# Mutating a nanobody against a Rhodobacterales histidine kinase

The target was a histidine kinase from Rhodobacterales.

Target sequence: MIDWNQVDELRSDMGDAFGEVVEVFLQEVDDALLRLSQQEVGPDMAADLHFLKGAALNLGFSSFAALCAEGETLANDGRAEQINLARVLGSYRDSRDAFLSGLARRAA

Starting nanobody, numbered sequentially along the chain: EVQLVESGGGLVQPGRSLTLSCAASGFRVVMFTNGWYRQAPGKQRELVAAIRDDDTKYADSVKGRFTISRDNAKNSIYLQMNSLRPEDTALYYCAARHEFAPEEYWGQGTQVTVSS

Computed backbone of the complex, before any changes:
């Protein structure tokens, strides 16, 4: 679900800015999910799914990133109607909860 | 272009049933927490039922009598109201709230009147 090696790399790279960078990525994911919820089913969904995939990889949300990548492929292949948005949203919810809980435990 | 349109309200006798429908456009209900609220004259608006994924919640006053459901293919939310009582008389609103953004959408409401 979470690639904690990636999270550790991000923390090392960002230093004191880590918390702010995490907040920015989470906000960007939240905004992209809202945009995705309002788009017509079709190939134009691929851009937001691509963006979500990139933000997810930066946060180490590996499971969520894989679902976004699958959705991006479906959108680009003309199969956007097969994208499971409920599963995409559920994976983000689970990843976000695991990530924030894991950060709290590792800070102690 | 976001819109929620309620329908199915009306005047019914106590003990009867009604089904409320809410048709959504401009967004996908599956990505939101969806709910039915009601407001009787002189009272505050109150939650009646909510649905997120497979999870449902109900006000104590309607448990066992009302059922919320969602049809993602029709982009619609429903409220089945059984064993209606005069105290269920209210203007019923459909609402959708995004889980991770502040966006919250409301319908105009449909009147339900339960009277002899």

All structures here were predicted, and every change in binding was computed from them rather than measured.

## Step 1: Gly26→Gln and His98→Val

With Gly26→Gln in CDR1 and His98→Val in CDR3, predicted affinity decreased sharply from the starting design. Gly26 had only grazed the target's Gln38, while His98 had rested against its Leu34. The variant could not be placed reliably on the target, and the effects of the two mutations could not be separated.

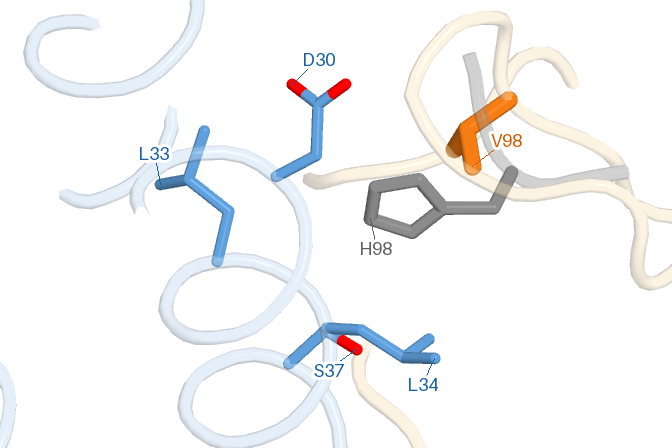
His98→Val near target Leu33 and Leu34, with the old side chain gray, the new one orange and target residues blue. The close-ups each come from a single predicted structure, whose polar contacts are dashed; only those that persist from model to model count as bonds in the text.

## Step 2: Arg28→Ser and Phe100→Val

Pairing Arg28→Ser in CDR1 with Phe100→Val in CDR3 sent computed binding far down. Arg28 had hydrogen-bonded to the target backbone at Leu36 and Gln39, and Phe100 had nestled among target Asp30, Leu89, Tyr92, Arg93 and Arg96. No dependable pose emerged, but shortening both side chains plausibly gave up much buried surface.

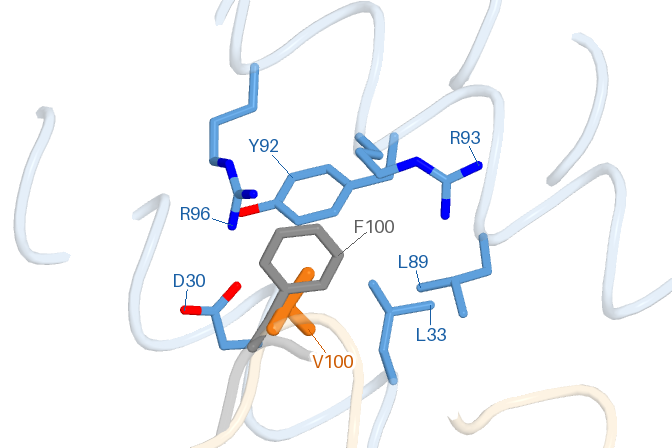
Phe100→Val among target Asp30, Leu89, Tyr92, Arg93 and Arg96.

## Step 3: Ala101→Trp

The CDR3 mutation Ala101→Trp scored below the starting design. Alanine had just brushed target Leu34. There may have been too little room for an indole ring, although the modelled complex was too uncertain to show a clash.

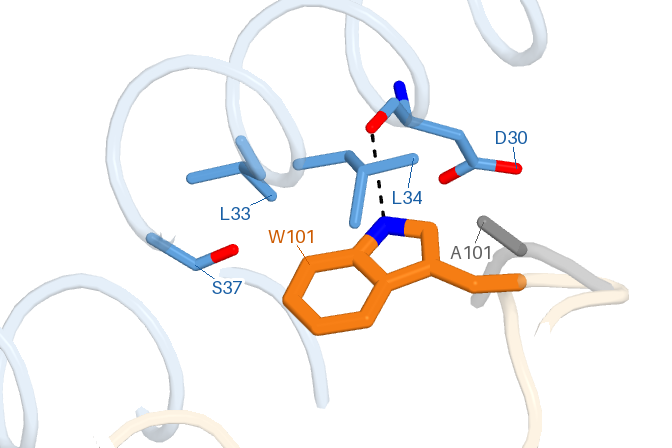
Ala101→Trp beside target Asp30, Leu33, Leu34 and Ser37.

## Step 4: Met31→Glu

Met31→Glu in CDR1 decreased predicted affinity greatly. The methionine had lain against target Leu33, Ser37, Leu85 and Leu89, a mostly hydrophobic patch. The variant had no convincing pose, probably because burying a carboxylate among leucines strips away its water without offering a compensating charge.

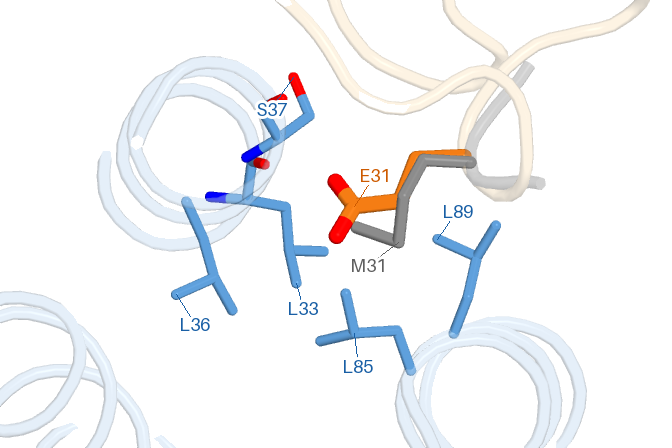
Met31→Glu with target Leu33, Leu36, Ser37, Leu85 and Leu89.

## Step 5: Phe32→Asn

Computed binding went down with Phe32→Asn in CDR1. Phenylalanine had made only glancing contact with target Leu34 and Ser37, but asparagine kept no consistent contact at all, and the neighbouring binder Met31 lost its packing against target Leu33. The ring may therefore have helped position the loop.

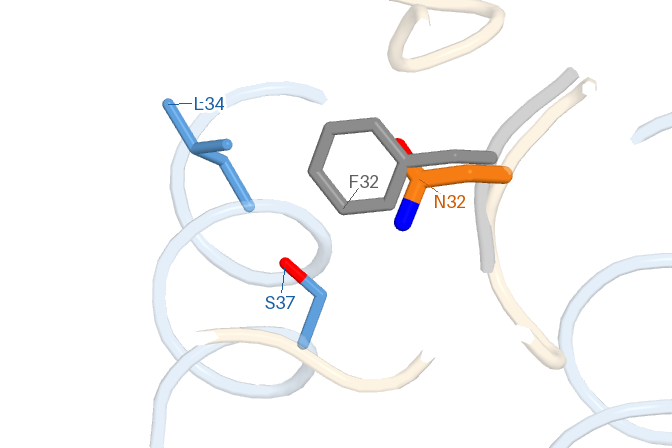
Phe32→Asn next to target Leu34 and Ser37.

## Step 6: Phe27→Thr and Arg52→Met

The variant carrying Phe27→Thr in CDR1 and Arg52→Met in CDR2 scored far below the starting design. Phe27 had lightly touched target Ser37 and Gln38, and Arg52 had leaned on target Arg93 despite their shared positive charge. Any relief from that repulsion was apparently outweighed, but without a trustworthy pose the cause remained open.

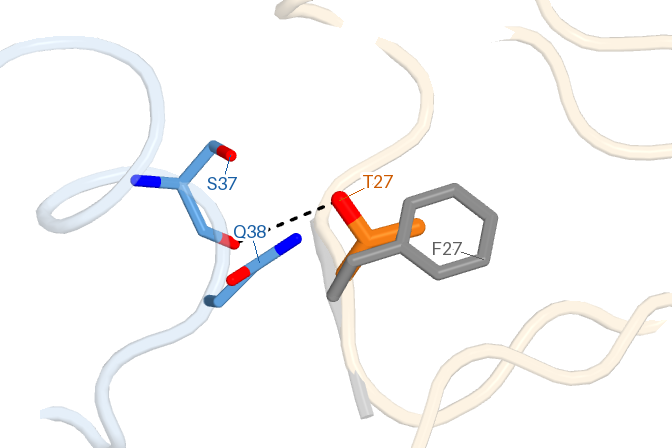
Phe27→Thr near target Ser37 and Gln38.

## Step 7: Glu99→Tyr

Glu99→Tyr in CDR3 brought a large decrease in predicted affinity. The glutamate had both packed against target Arg93 and formed a salt bridge with it. Tyrosine's placement was unresolved, but a neutral ring cannot replace that charge pairing, which likely contributed to the loss.

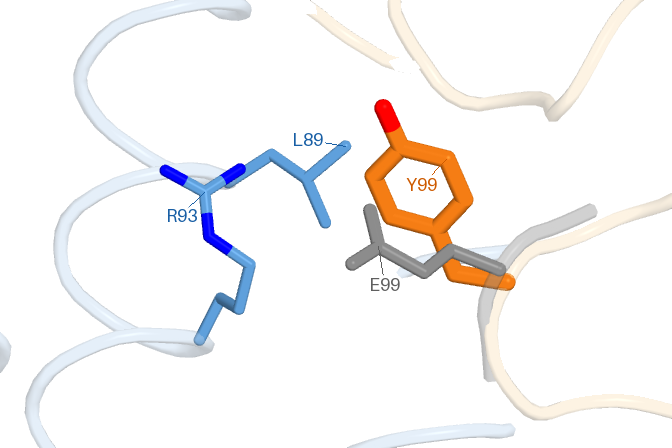
Glu99→Tyr with target Leu89 and Arg93.

## Step 8: Phe27→Arg

On its own, Phe27→Arg in CDR1 drove computed binding steeply down. The variant could not be positioned with confidence, and the faint contacts of Phe27 with target Ser37 and Gln38 hardly explained so large an effect. The ring may have supported the shape of CDR1 in a way that a flexible, charged side chain could not.

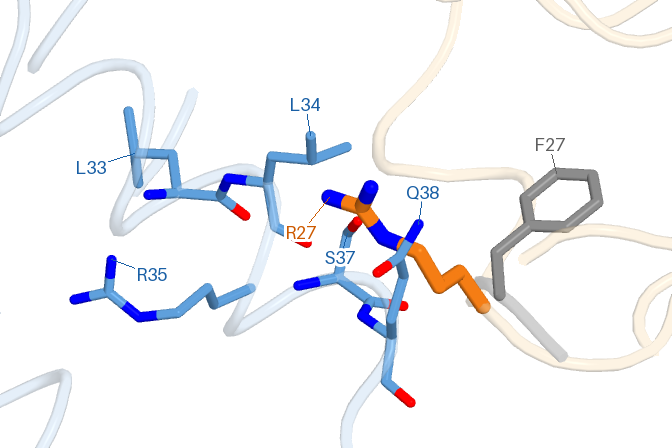
Phe27→Arg, laid onto the earlier design's pose, near target Arg35, Ser37 and Gln38.

## Step 9: Phe27→Gln and Arg28→Ile

The adjacent CDR1 mutations Phe27→Gln and Arg28→Ile scored far below the starting design, which remained the running best. Isoleucine could not supply arginine's side-chain hydrogen bonds to target Leu36 and Gln39, and no reliable pose showed what it did instead. Since replacing Phe27 alone had already been costly, losing that ring might have been enough.

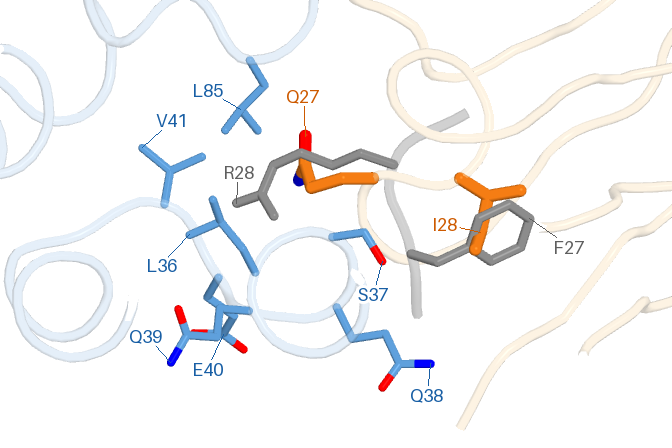
Phe27→Gln and Arg28→Ile, superimposed on the earlier design's pose, with target Ser37, Gln38, Val41 and Leu85.

## Step 10: His98→Phe

With His98→Phe in CDR3, predicted affinity increased, and this variant became the running best. Histidine had packed against target Leu34 alone, whereas phenylalanine reached both Leu33 and Leu34. The gain belonged to this single mutation, most likely because a slightly larger, nonpolar ring suited two helical leucines better than a polar imidazole did.

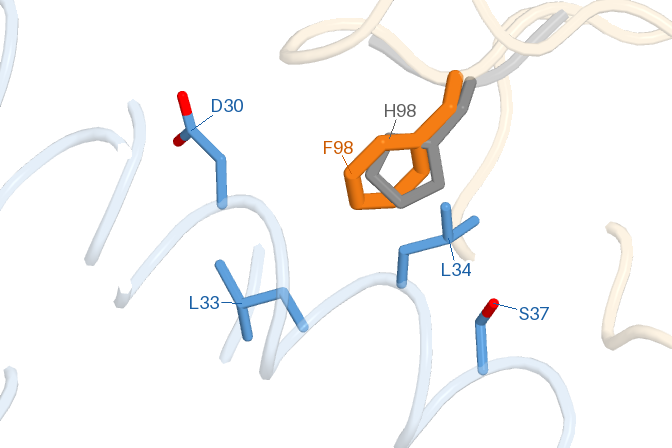
His98→Phe beside target Asp30, Leu33, Leu34 and Ser37.

## Step 11: Phe32→Trp and Glu103→Val

Computed binding went up when Phe32→Trp in CDR1 and Glu103→Val in CDR3 were added, and both were carried forward with Phe98. Where phenylalanine had skimmed the surface, Trp32 settled against target Leu34, Ser37 and Gln38 and hydrogen-bonded to Ser37. Val103 made less contact with target Leu34 than glutamate had, and binder Met31 exchanged target Leu33 for Leu36.

The indole, with its broad face and hydrogen-bond donor, offered the more visible explanation. Removing a charge beside a leucine could also have helped, however, and neither mutation was tried alone.

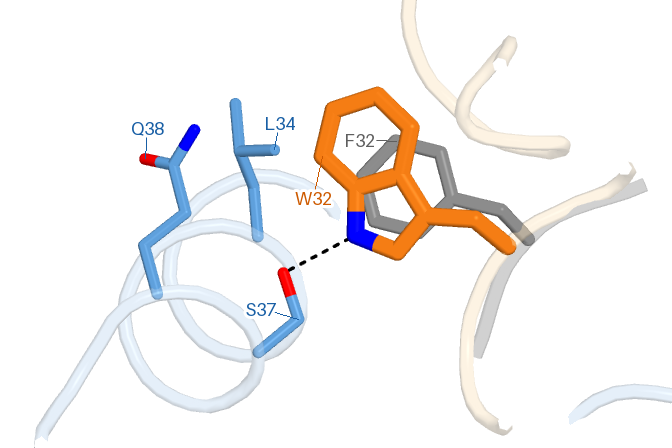
Phe32→Trp with target Leu34, Ser37 and Gln38.

## Step 12: Arg28→Ile and Asp53→Gly

Combining Arg28→Ile in CDR1 with Asp53→Gly in CDR2 decreased predicted affinity severely against the running best. The mutations removed the groups that had hydrogen-bonded to target Leu36 and Gln39 and formed a salt bridge with target Arg93. Glycine might also have loosened CDR2, but there was no credible complex in which to check.

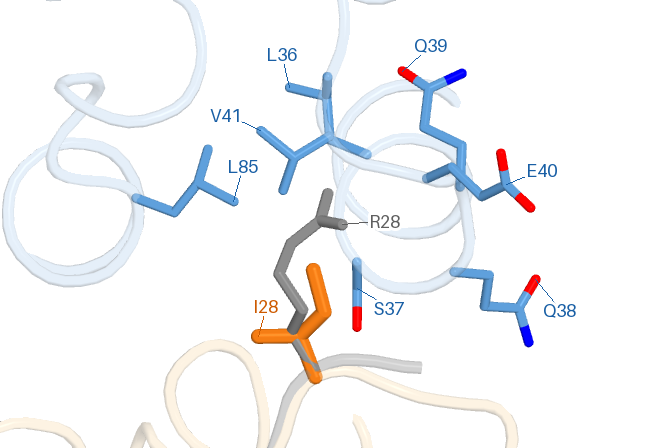
Arg28→Ile near target Leu36, Gln39, Val41 and Leu85.

## Step 13: Asp53→Thr and Phe98→Leu

Asp53→Thr in CDR2, together with Phe98→Leu in CDR3, scored far below the running best. Threonine lacked the charge that had paired with target Arg93, while leucine stayed hydrophobic but lacked the flat ring that had covered target Leu33 and Leu34. The pose was uncertain, and either change could have been responsible.

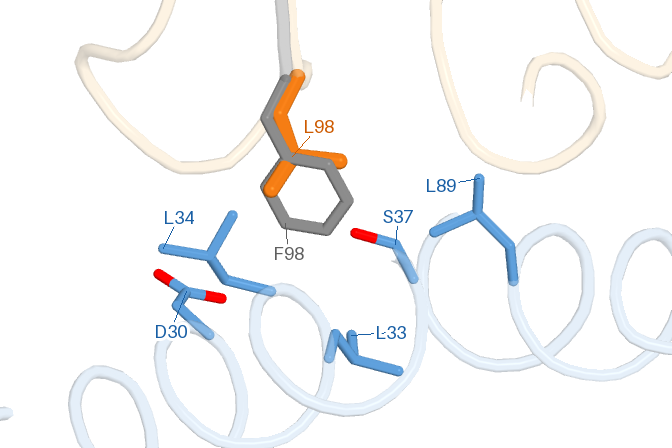
Phe98→Leu with target Leu33, Leu34 and Leu89.

## Step 14: Phe98→Thr and Tyr105→Gln

Two CDR3 mutations, Phe98→Thr and Tyr105→Gln, took computed binding a long way down. Thr98 retained only a light touch on target Leu34, and Gln105 did not keep the tyrosine's hydrogen bond to target Gln38.

The effects spread through the binder. Trp32 lost its packing against target Leu34, as did Glu99 against target Arg93, while Phe100 left target Tyr92 and picked up Leu33 and Leu34. This suggested that CDR3 had shifted toward the space vacated by Phe98, though each mutation's share was unknown.

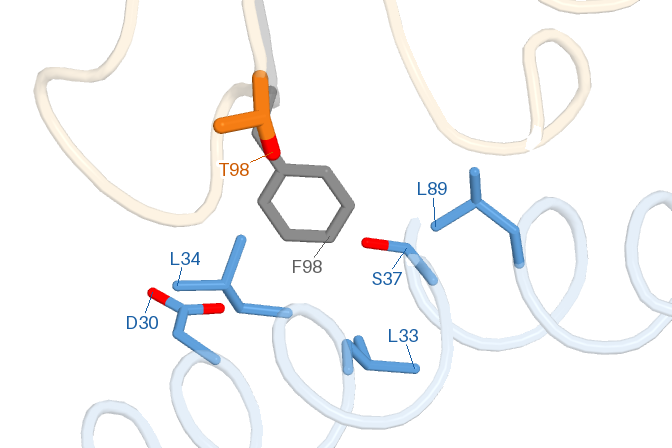
Phe98→Thr near target Leu33, Leu34, Ser37 and Leu89.

## Step 15: Phe100→Asp and Ala101→Trp

Predicted affinity decreased heavily with Phe100→Asp and Ala101→Trp in CDR3. No clear binding mode was found. Aspartate removed the ring that had lain against target Leu89 and Tyr92, and may have been repelled by target Asp30. Tryptophan at binder position 101 had already been unfavorable in the starting design, so both mutations may have contributed.

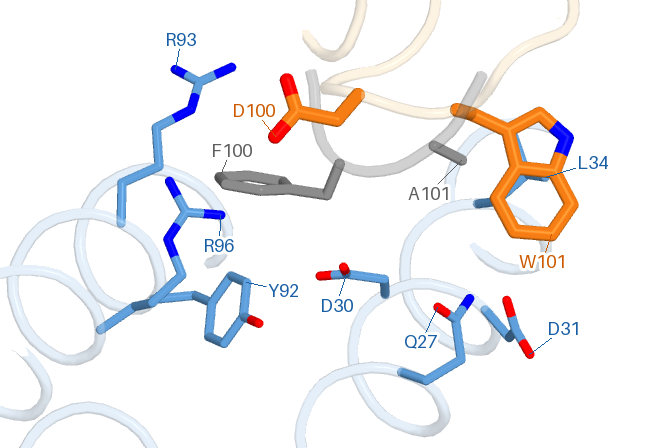
Phe100→Asp and Ala101→Trp with target Asp30, Leu34, Tyr92, Arg93 and Arg96.

## Step 16: Arg28→Ile and Arg97→Lys

The design with Arg28→Ile in CDR1 and Arg97→Lys in CDR3 scored above the running best and replaced it. Ile28 gave up arginine's hydrogen bonds to target Leu36 and Gln39 but kept the main-chain bond to Ser37 and the contact with Leu85, and it added packing against target Ser37 and Val41. Neither arginine nor lysine at binder position 97 consistently touched the target.

Elsewhere, binder Val30 lost its packing against target Ala86, Trp32 its packing against target Gln38, and Asp53 its salt bridge with target Arg93. Isoleucine's hydrophobic fit may have outweighed these losses, or lysine may have acted indirectly through the loop. The poor results with Ile28 in steps 9 and 12 thus probably depended on the residues that accompanied it.

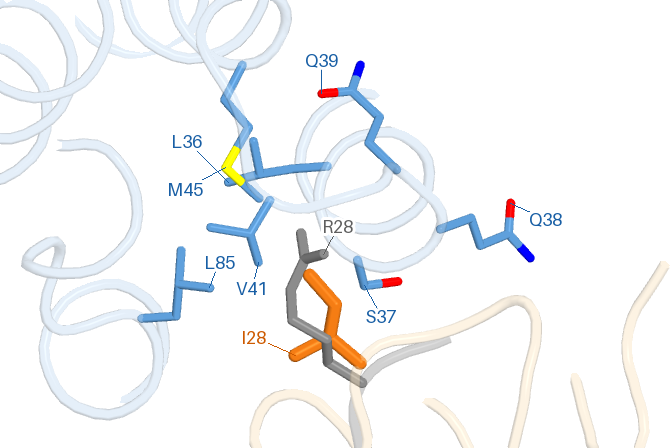
Arg28→Ile among target Ser37, Val41, Met45 and Leu85.

## Step 17: Asp53→Trp and Phe98→Ile

After Asp53→Trp in CDR2 and Phe98→Ile in CDR3, computed binding went down drastically, and the running best stayed as it was. Asp53 had by then only grazed target Ala86, while Phe98 still covered target Leu33 and Leu34. Added bulk in CDR2 or the exchange of a ring for a branched side chain could have spoiled the fit, but the variant's pose was too doubtful to tell.

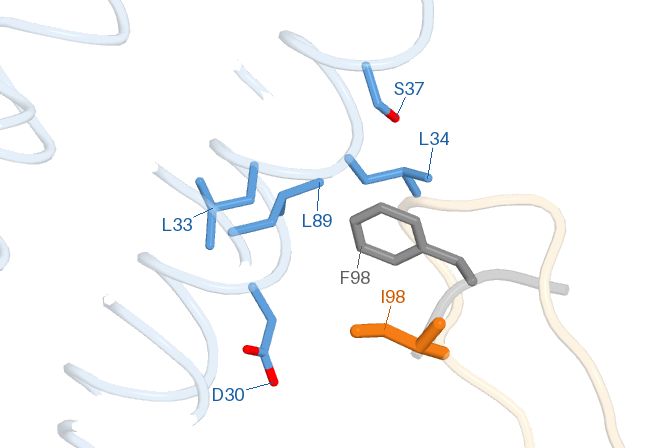
Phe98→Ile beside target Leu33, Leu34 and Leu89.

## The final design and what the predictions favor

The overall best came from step 16. It carried Arg28→Ile, Phe32→Trp, Arg97→Lys, His98→Phe and Glu103→Val, scored far above the starting design, and had a confidently predicted interface.

Final sequence: EVQLVESGGGLVQPGRSLTLSCAASGFIVVMWTNGWYRQAPGKQRELVAAIRDDDTKYADSVKGRFTISRDNAKNSIYLQMNSLRPEDTALYYCAAKFEFAPVEYWGQGTQVTVSS

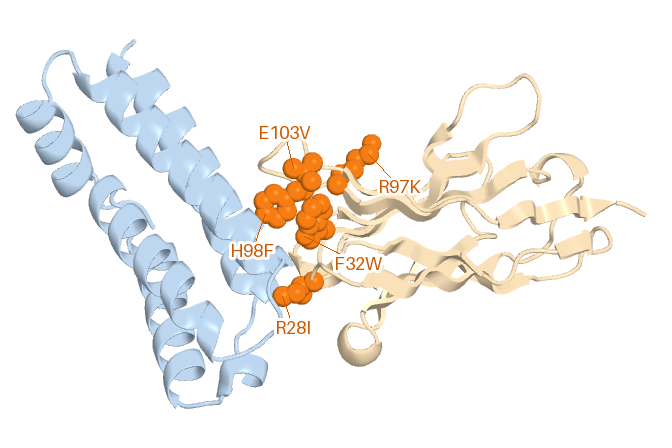
The whole final complex, with the target pale blue, the binder pale orange and the side chains that differ from the start as orange spheres.

The predictions favor a binder that covers this target's leucine-rich helices with hydrophobic side chains from CDR1 and CDR3. That means phenylalanine at 98 over target Leu33 and Leu34, phenylalanine at 100 against target Leu89 and Tyr92, and methionine at 31 among target Leu36, Leu85 and Leu89. Tryptophan at 32, bonded to target Ser37, and isoleucine at 28, against target Val41, also fit, although each arrived with a second mutation. Around this core, the favored design has an acidic residue at 99 for target Arg93 and keeps Tyr105 bonded to target Gln38.

The predictions argue against a negative charge at binder position 31 and probably 100, a small polar residue at 32, and tryptophan's bulk at 101. They also favor keeping Phe27, however modest its contacts look. Replacing the binder's Asp53 or putting a nonaromatic residue at 98 appears risky too, though that evidence came only from paired mutations.